The target was a bacterial D-galactonate dehydratase.

Target sequence: MKITKLTTYRLAPRWMFLKVDTDEGISGWGEPVIEGRARSVEAAVHELSEYLIGQDPARINDIWQTLYRGGFYRGGPILMSAISGIDQALWDIKARRSACRSISCLAV

Starting minibinder sequence: SRFKRAVRKAKRYAKNLNEPLYEDFEKMEKIDESDEDALEEAAYMLRFIKRNGKKRMKMFSKEQKKLLYSIFELYDIALEYLKALN

All structures and outcomes described here were computed predictions, and none was tested by experiment.

## Trial 1: F48Y/R56L

Predicted affinity fell sharply when F48Y/R56L was introduced into the starting design, the initial lead. Binder F48, in helix 3, had rested against target F17 and W29, while loop residue R56 lay on target W15 and formed a salt bridge with E31. The variant could not be placed reliably. A hydroxyl among aromatic rings and the loss of a charge pair were both plausible costs.

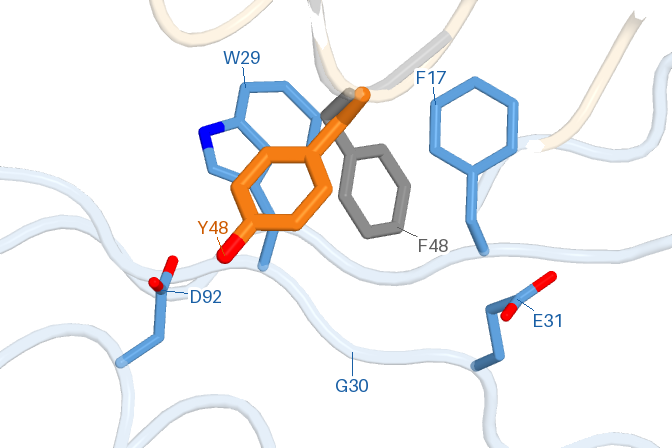
F48Y overlaid on the earlier pose near target F17 and W29, with the old side chain gray, the new one orange and target residues blue. Each close-up shows one of several predicted models, with close polar atoms joined by dashes; the discussion ignores those that don't recur across predictions.

## Trial 2: M45V/M59F

The M45V/M59F variant ranked far below the current lead. Binder M45 had contacted target W29 from helix 3, and M59 had met target R14 from the following loop. No dependable binding mode remained. Valine is shorter than methionine and less suited to a helix, which may have mattered, although its effect could not be separated from that of the phenylalanine.

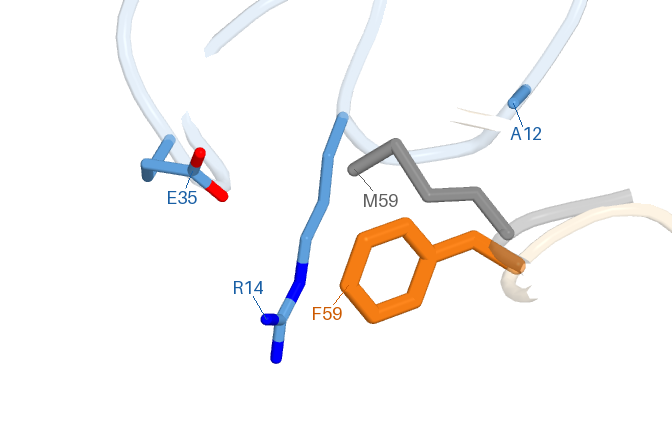
M59F beside target A12, R14 and E35.

## Trial 3: E36K/E40K

Reversing two charges in helix 3 with E36K/E40K caused a large drop in predicted affinity. Binder E36 had only grazed target S104, as E40 had target R101 and I103, yet the docking became uncertain. Such light contacts explained little, though the lysines might have been repelled by target R101.

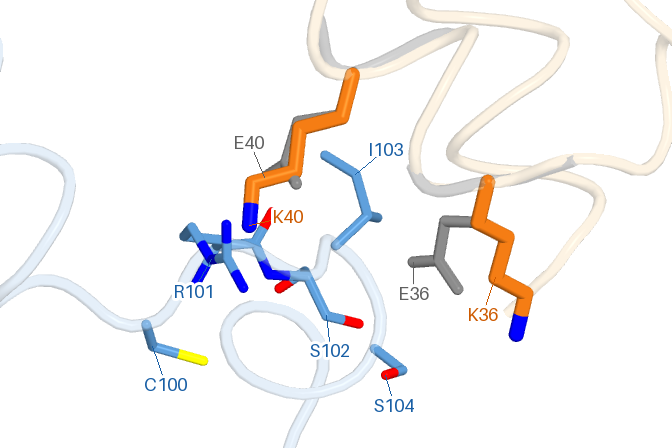
E36K/E40K superimposed on the earlier pose, near target R101, I103 and S104.

## Trial 4: Y44F/M59L

With Y44F/M59L, the design ranked much lower. In helix 3, binder Y44 had nestled against target W29, D92 and R96 and hydrogen-bonded to D92. Phenylalanine kept the ring but lacked the hydroxyl, a possible reason why no convincing complex emerged. Leucine at 59 could also have disturbed the contact with target R14.

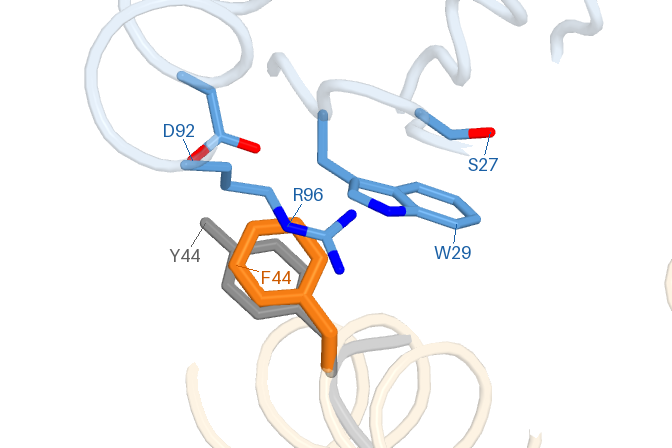
Y44F laid onto the earlier pose, with target W29, D92 and R96.

## Trial 5: Y44A/F48Y

Y44A/F48Y lowered predicted affinity steeply. Both original binder rings had touched target W29, with Y44 also bonding to target D92 and F48 reaching target F17. Alanine removed one ring and tyrosine made the other more polar, probably weakening this aromatic cluster. The binder's position was left unresolved.

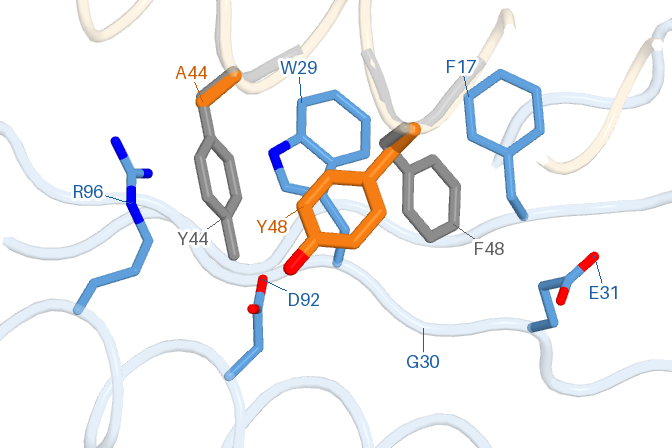
Y44A/F48Y on the earlier pose, among target F17, W29, D92 and R96.

## Trial 6: E40D/M45R

A much lower ranking followed E40D/M45R. Aspartate shortened a binder side chain that had only skimmed target R101 and I103, while arginine put a charge where M45 had lain against target W29. Charging that hydrophobic contact seemed the likelier cost, but there was no trustworthy model of the complex to confirm it.

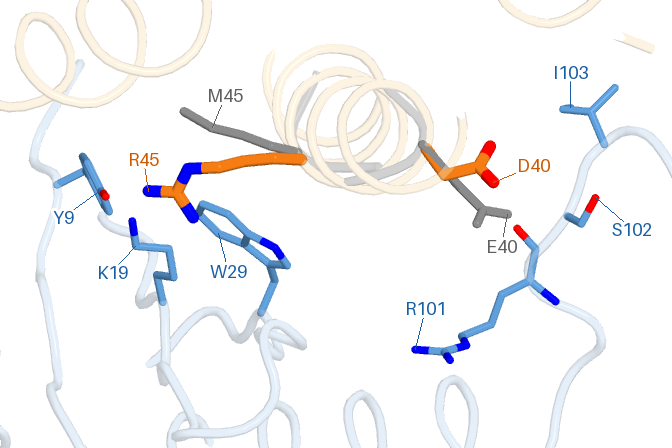
E40D/M45R overlaid on the earlier pose, with target W29, R101 and I103.

## Trial 7: M45Y/Q64V

Predicted affinity fell far below that of the current lead with M45Y/Q64V. Binder Q64, in helix 4, had hydrogen-bonded to the backbone of target L11, which a valine side chain cannot do. Tyrosine, meanwhile, replaced the flexible methionine beside target W29 with a rigid ring. Either change might have accounted for the uncertain placement.

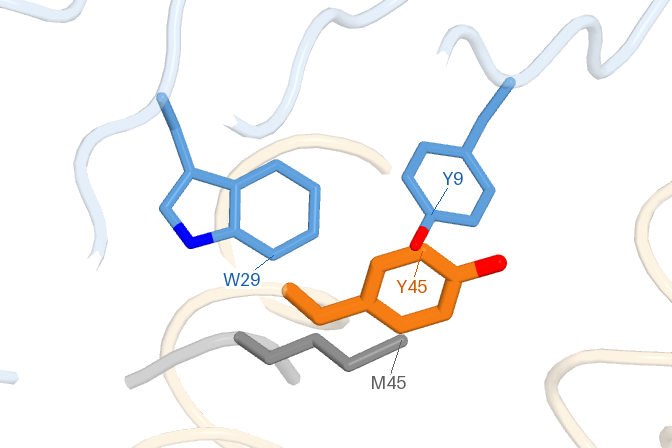
M45Y next to target Y9 and W29.

## Trial 8: E41D/Y44W

The helix 3 pair E41D/Y44W ranked far lower. Binder E41 had made a salt bridge with target R96 and a hydrogen bond to the backbone of S27, and the shorter aspartate may have reached neither. Tryptophan added bulk and lacked the hydroxyl that Y44 had offered target D92. Although each substitution stayed within its chemical class, no reliable arrangement was found.

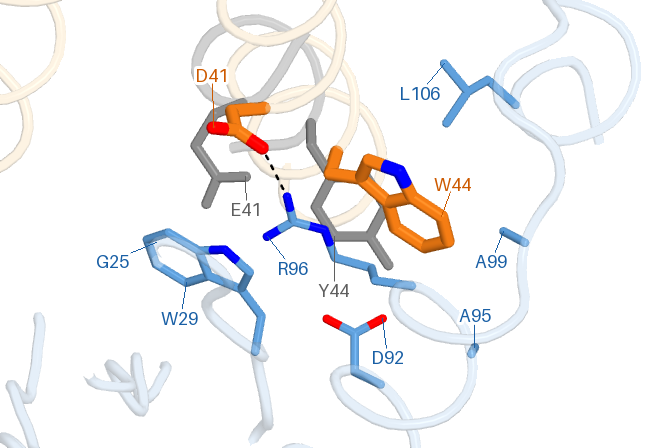
E41D/Y44W with target W29, D92, R96 and L106.

## Trial 9: E41T/L82I

E41T/L82I brought a large fall in predicted affinity. Threonine lacked the charge that had paired binder E41 with target R96, and isoleucine reshaped the helix 4 residue resting on target I103. The complex was poorly defined, perhaps because of the missing salt bridge, though neither substitution was tested alone.

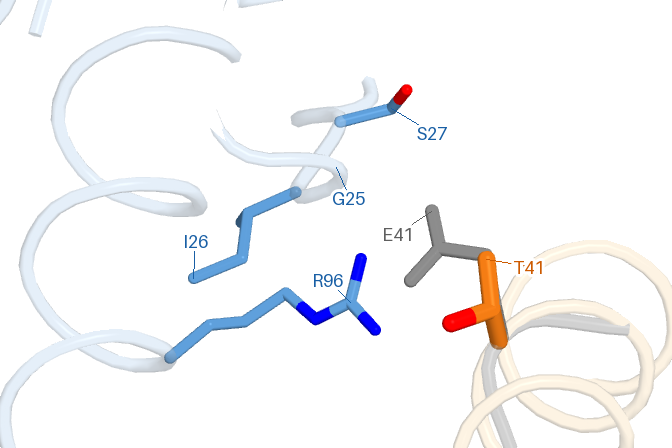
E41T superimposed on the earlier pose, near target S27 and R96.

## Trial 10: F60A/N86K

The ranking was essentially unchanged by F60A/N86K, and the starting design remained the current lead. Binder loop residue F60 had covered target L11, A12 and W15, whereas alanine merely brushed A12 and P13. At the binder's C-terminus, lysine gave up the faint contacts of N86 with target I103 and A107. Binder L82 lost its packing against target I103, but binder Q64 and L68 now leaned on target L11, possibly compensating for the missing ring.

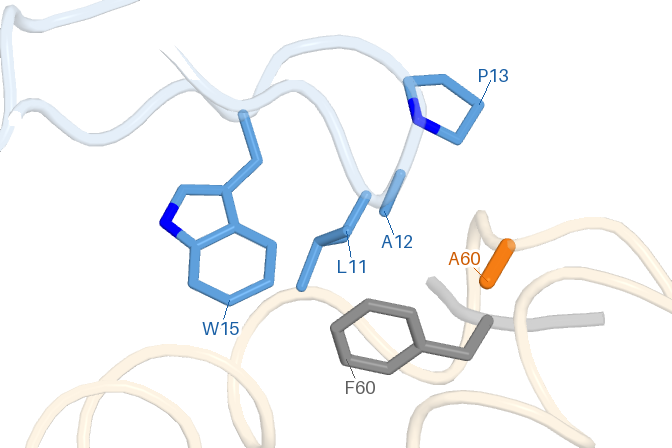
F60A beside target L11, A12, P13 and W15.

## Trial 11: M45W/F48T

Combining M45W/F48T sent predicted affinity sharply down. The original binder residues had shared target W29, with F48 also contacting target F17. The variant found no well-defined position, suggesting that a larger ring at 45 could not stand in for the one removed a helical turn away.

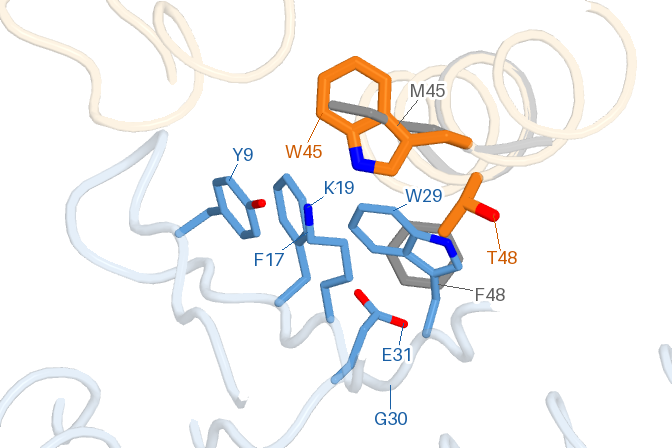
M45W/F48T laid onto the earlier pose, with target Y9, F17 and W29.

## Trial 12: L21P/F60W

L21P/F60W ranked far beneath the current lead. Binder L21, in helix 2, had sat against target Y9 and L11, and proline may have both reduced that contact and distorted the helix. Tryptophan at 60 could also have crowded target L11, A12 and W15. The modelled complex was too uncertain to distinguish these explanations.

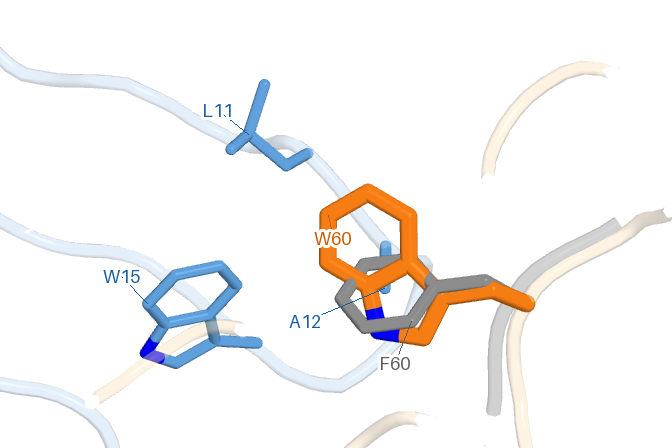
F60W on the earlier pose, near target L11, A12 and W15.

## Trial 13: E40F/R47K

Predicted affinity rose with E40F/R47K, and this helix 3 variant became the current lead. Where binder E40 had hardly reached the target, F40 settled against target R101 and L106. Binder R47 had lacked a steady partner, but K47 lay along target L106 and hydrogen-bonded to the backbone of L106 and V108. Binder E41 also gained a salt bridge with target R101, and binder Y44 a contact with target L106. Enclosing that leucine with nonpolar groups plausibly helped, although the credit could not be divided between the substitutions.

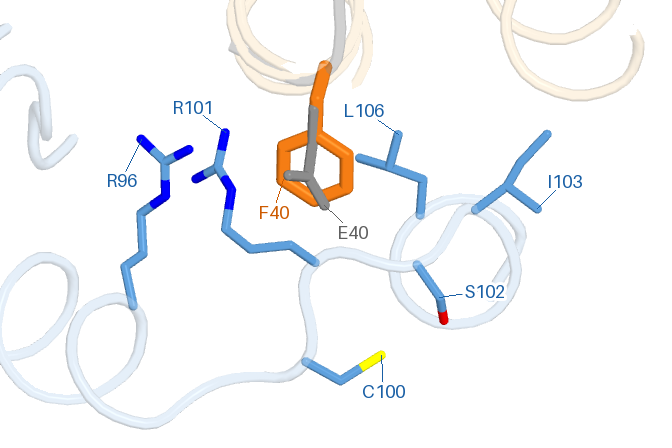
E40F with target R96, R101, I103 and L106.

## Trial 14: E41Q/L68V

Against the new lead, E41Q/L68V ranked much lower. Binder E41 had bridged target R96 and R101, whereas L68, in helix 4, had only grazed target L11. The variant could not be docked with any certainty. Glutamine preserved the length of glutamate without its charge, so the lost salt bridges were the more likely cause.

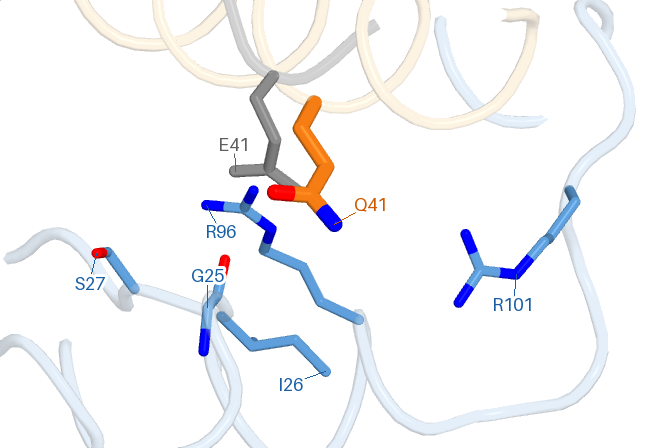
E41Q near target S27, R96 and R101.

## Trial 15: K58S/L68M

K58S/L68M ranked higher and was carried forward. Binder loop position 58 had no persistent target contact as either lysine or serine, and M68 touched target L11 as lightly as leucine had. The contacts did not explain the gain.

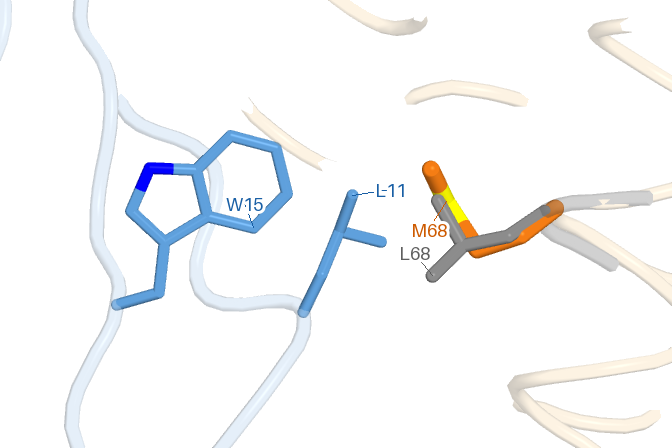
L68M beside target L11 and W15.

## Trial 16: F48A/K83E

A steep fall in predicted affinity accompanied F48A/K83E. Alanine removed the binder ring that had met target F17 and W29, and glutamate reversed the charge of a helix 4 residue lying against target I103. No credible binding mode remained. Every replacement of F48 had ended this way, which pointed to a need for phenylalanine, although each had come with a second substitution.

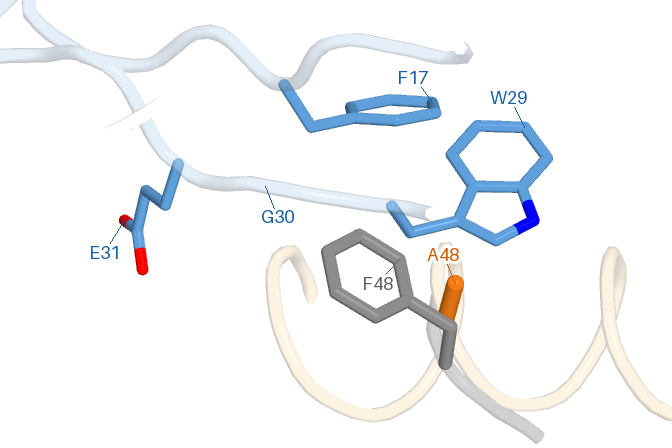
F48A with target F17, W29, G30 and E31.

## Trial 17: E19K/A84K

With E19K/A84K, predicted affinity rose greatly, and the variant took over as the current lead. Binder E19, in helix 2, had rested on target L11, but its replacement made no lasting contact, and position 84 in helix 4 had none before or after. Binder N18 gained a hydrogen bond to the backbone of target R10, while binder F60 lost its packing against target L11. The new bond or altered surface charge may have contributed, but the contacts hardly accounted for so large an effect.

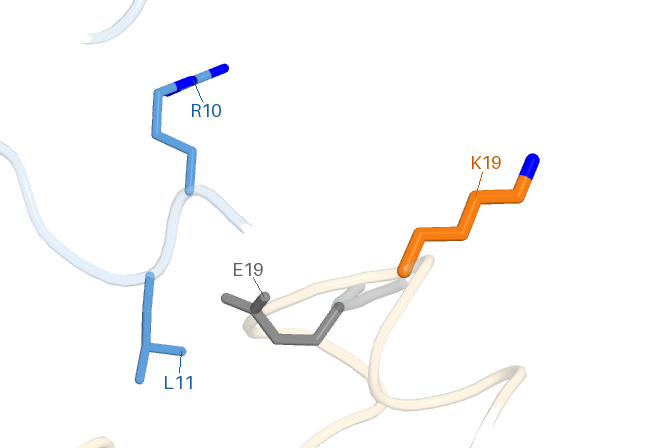
E19K near target R10 and L11.

## Trial 18: R56Y/L79W

R56Y/L79W ranked about level with the current lead and was not retained. Binder Y56 kept the contact with target W15 and added R14, while binder K55 took over the salt bridge to target E31. In helix 4, W79 met target I103 and L106, as leucine had, and extended to A107. Elsewhere, binder I49 gained target W15, binder F60 lost target A12, and the hydrogen bond from binder Q64 moved along the target backbone from L11 to A12. These exchanges apparently balanced out.

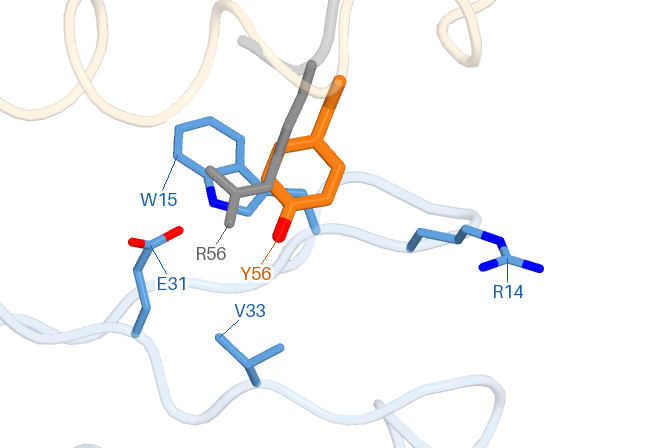
R56Y among target R14, W15, E31 and V33.

## Trial 19: M59Q/L79A

Predicted affinity held steady with M59Q/L79A, so the current lead was kept. Binder Q59 lay against target R14 as methionine had, suggesting that a flexible polar chain could serve there. A79 retained only a glancing contact with target I103 in place of leucine's packing against I103 and L106. Together with the tryptophan variant, this implied that size mattered little at position 79.

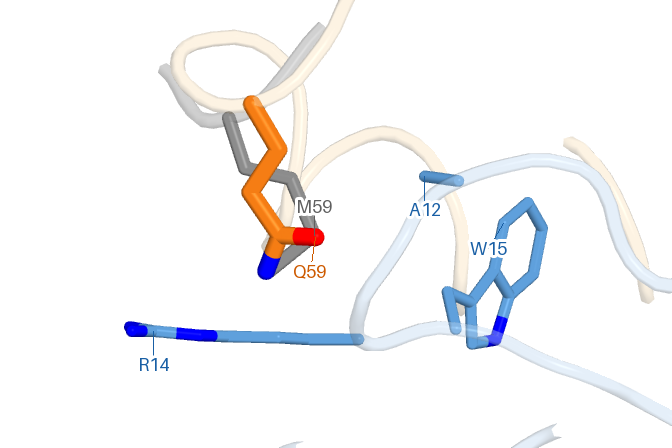
M59Q beside target A12, R14 and W15.

## The final design and the target's preferences

The best design came from trial 17. It carried E19K/E40F/R47K/K58S/L68M/A84K, ranked far above the starting design and had a confidently predicted interface.

Final sequence: SRFKRAVRKAKRYAKNLNKPLYEDFEKMEKIDESDEDALFEAAYMLKFIKRNGKKRMSMFSKEQKKLMYSIFELYDIALEYLKKLN

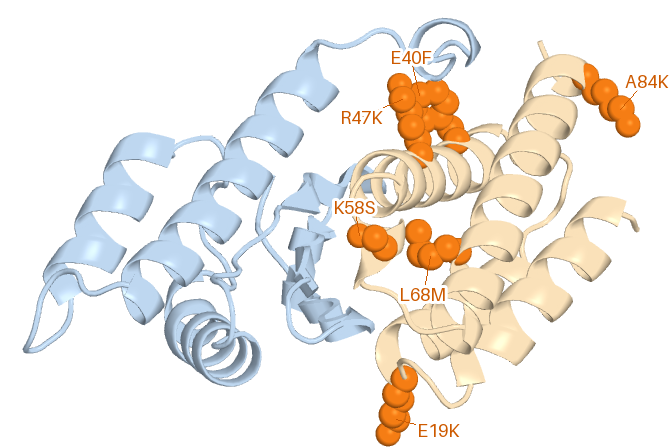
The whole final complex, with the target pale blue, the binder pale orange and side chains that differ from the start as orange spheres.

The predictions favored an interface carried by binder helix 3, although paired substitutions made each positional preference an inference. They pointed to a glutamate at 41, long enough and suitably charged to pair with target R96 and R101, and a tyrosine at 44, offering its ring to target W29 and its hydroxyl to D92. A flexible, nonpolar methionine at 45 and a phenylalanine at 48 completed the packing around target W29 and F17. Phenylalanine at 40 together with lysine at 47 extended this surface onto target L106 and its backbone.

The periphery appeared more forgiving. Binder helix 2 lay over target Y9, binder N18 and Q64 bonded to the target backbone at R10 and L11, and the loop after helix 3 covered target R14 and W15. Particular replacements at binder positions 56, 59, 60 and 79 left predicted affinity about the same, while K58S/L68M and E19K/A84K raised it with little direct contact.

The changes to avoid, on these predictions, were shortening or neutralizing binder E41, removing the hydroxyl or ring of Y44, placing branched, aromatic or charged residues at 45, and making F48 smaller or more polar. With less support, they also disfavored paired lysines at binder positions 36 and 40, near target R101, and a proline at binder position 21.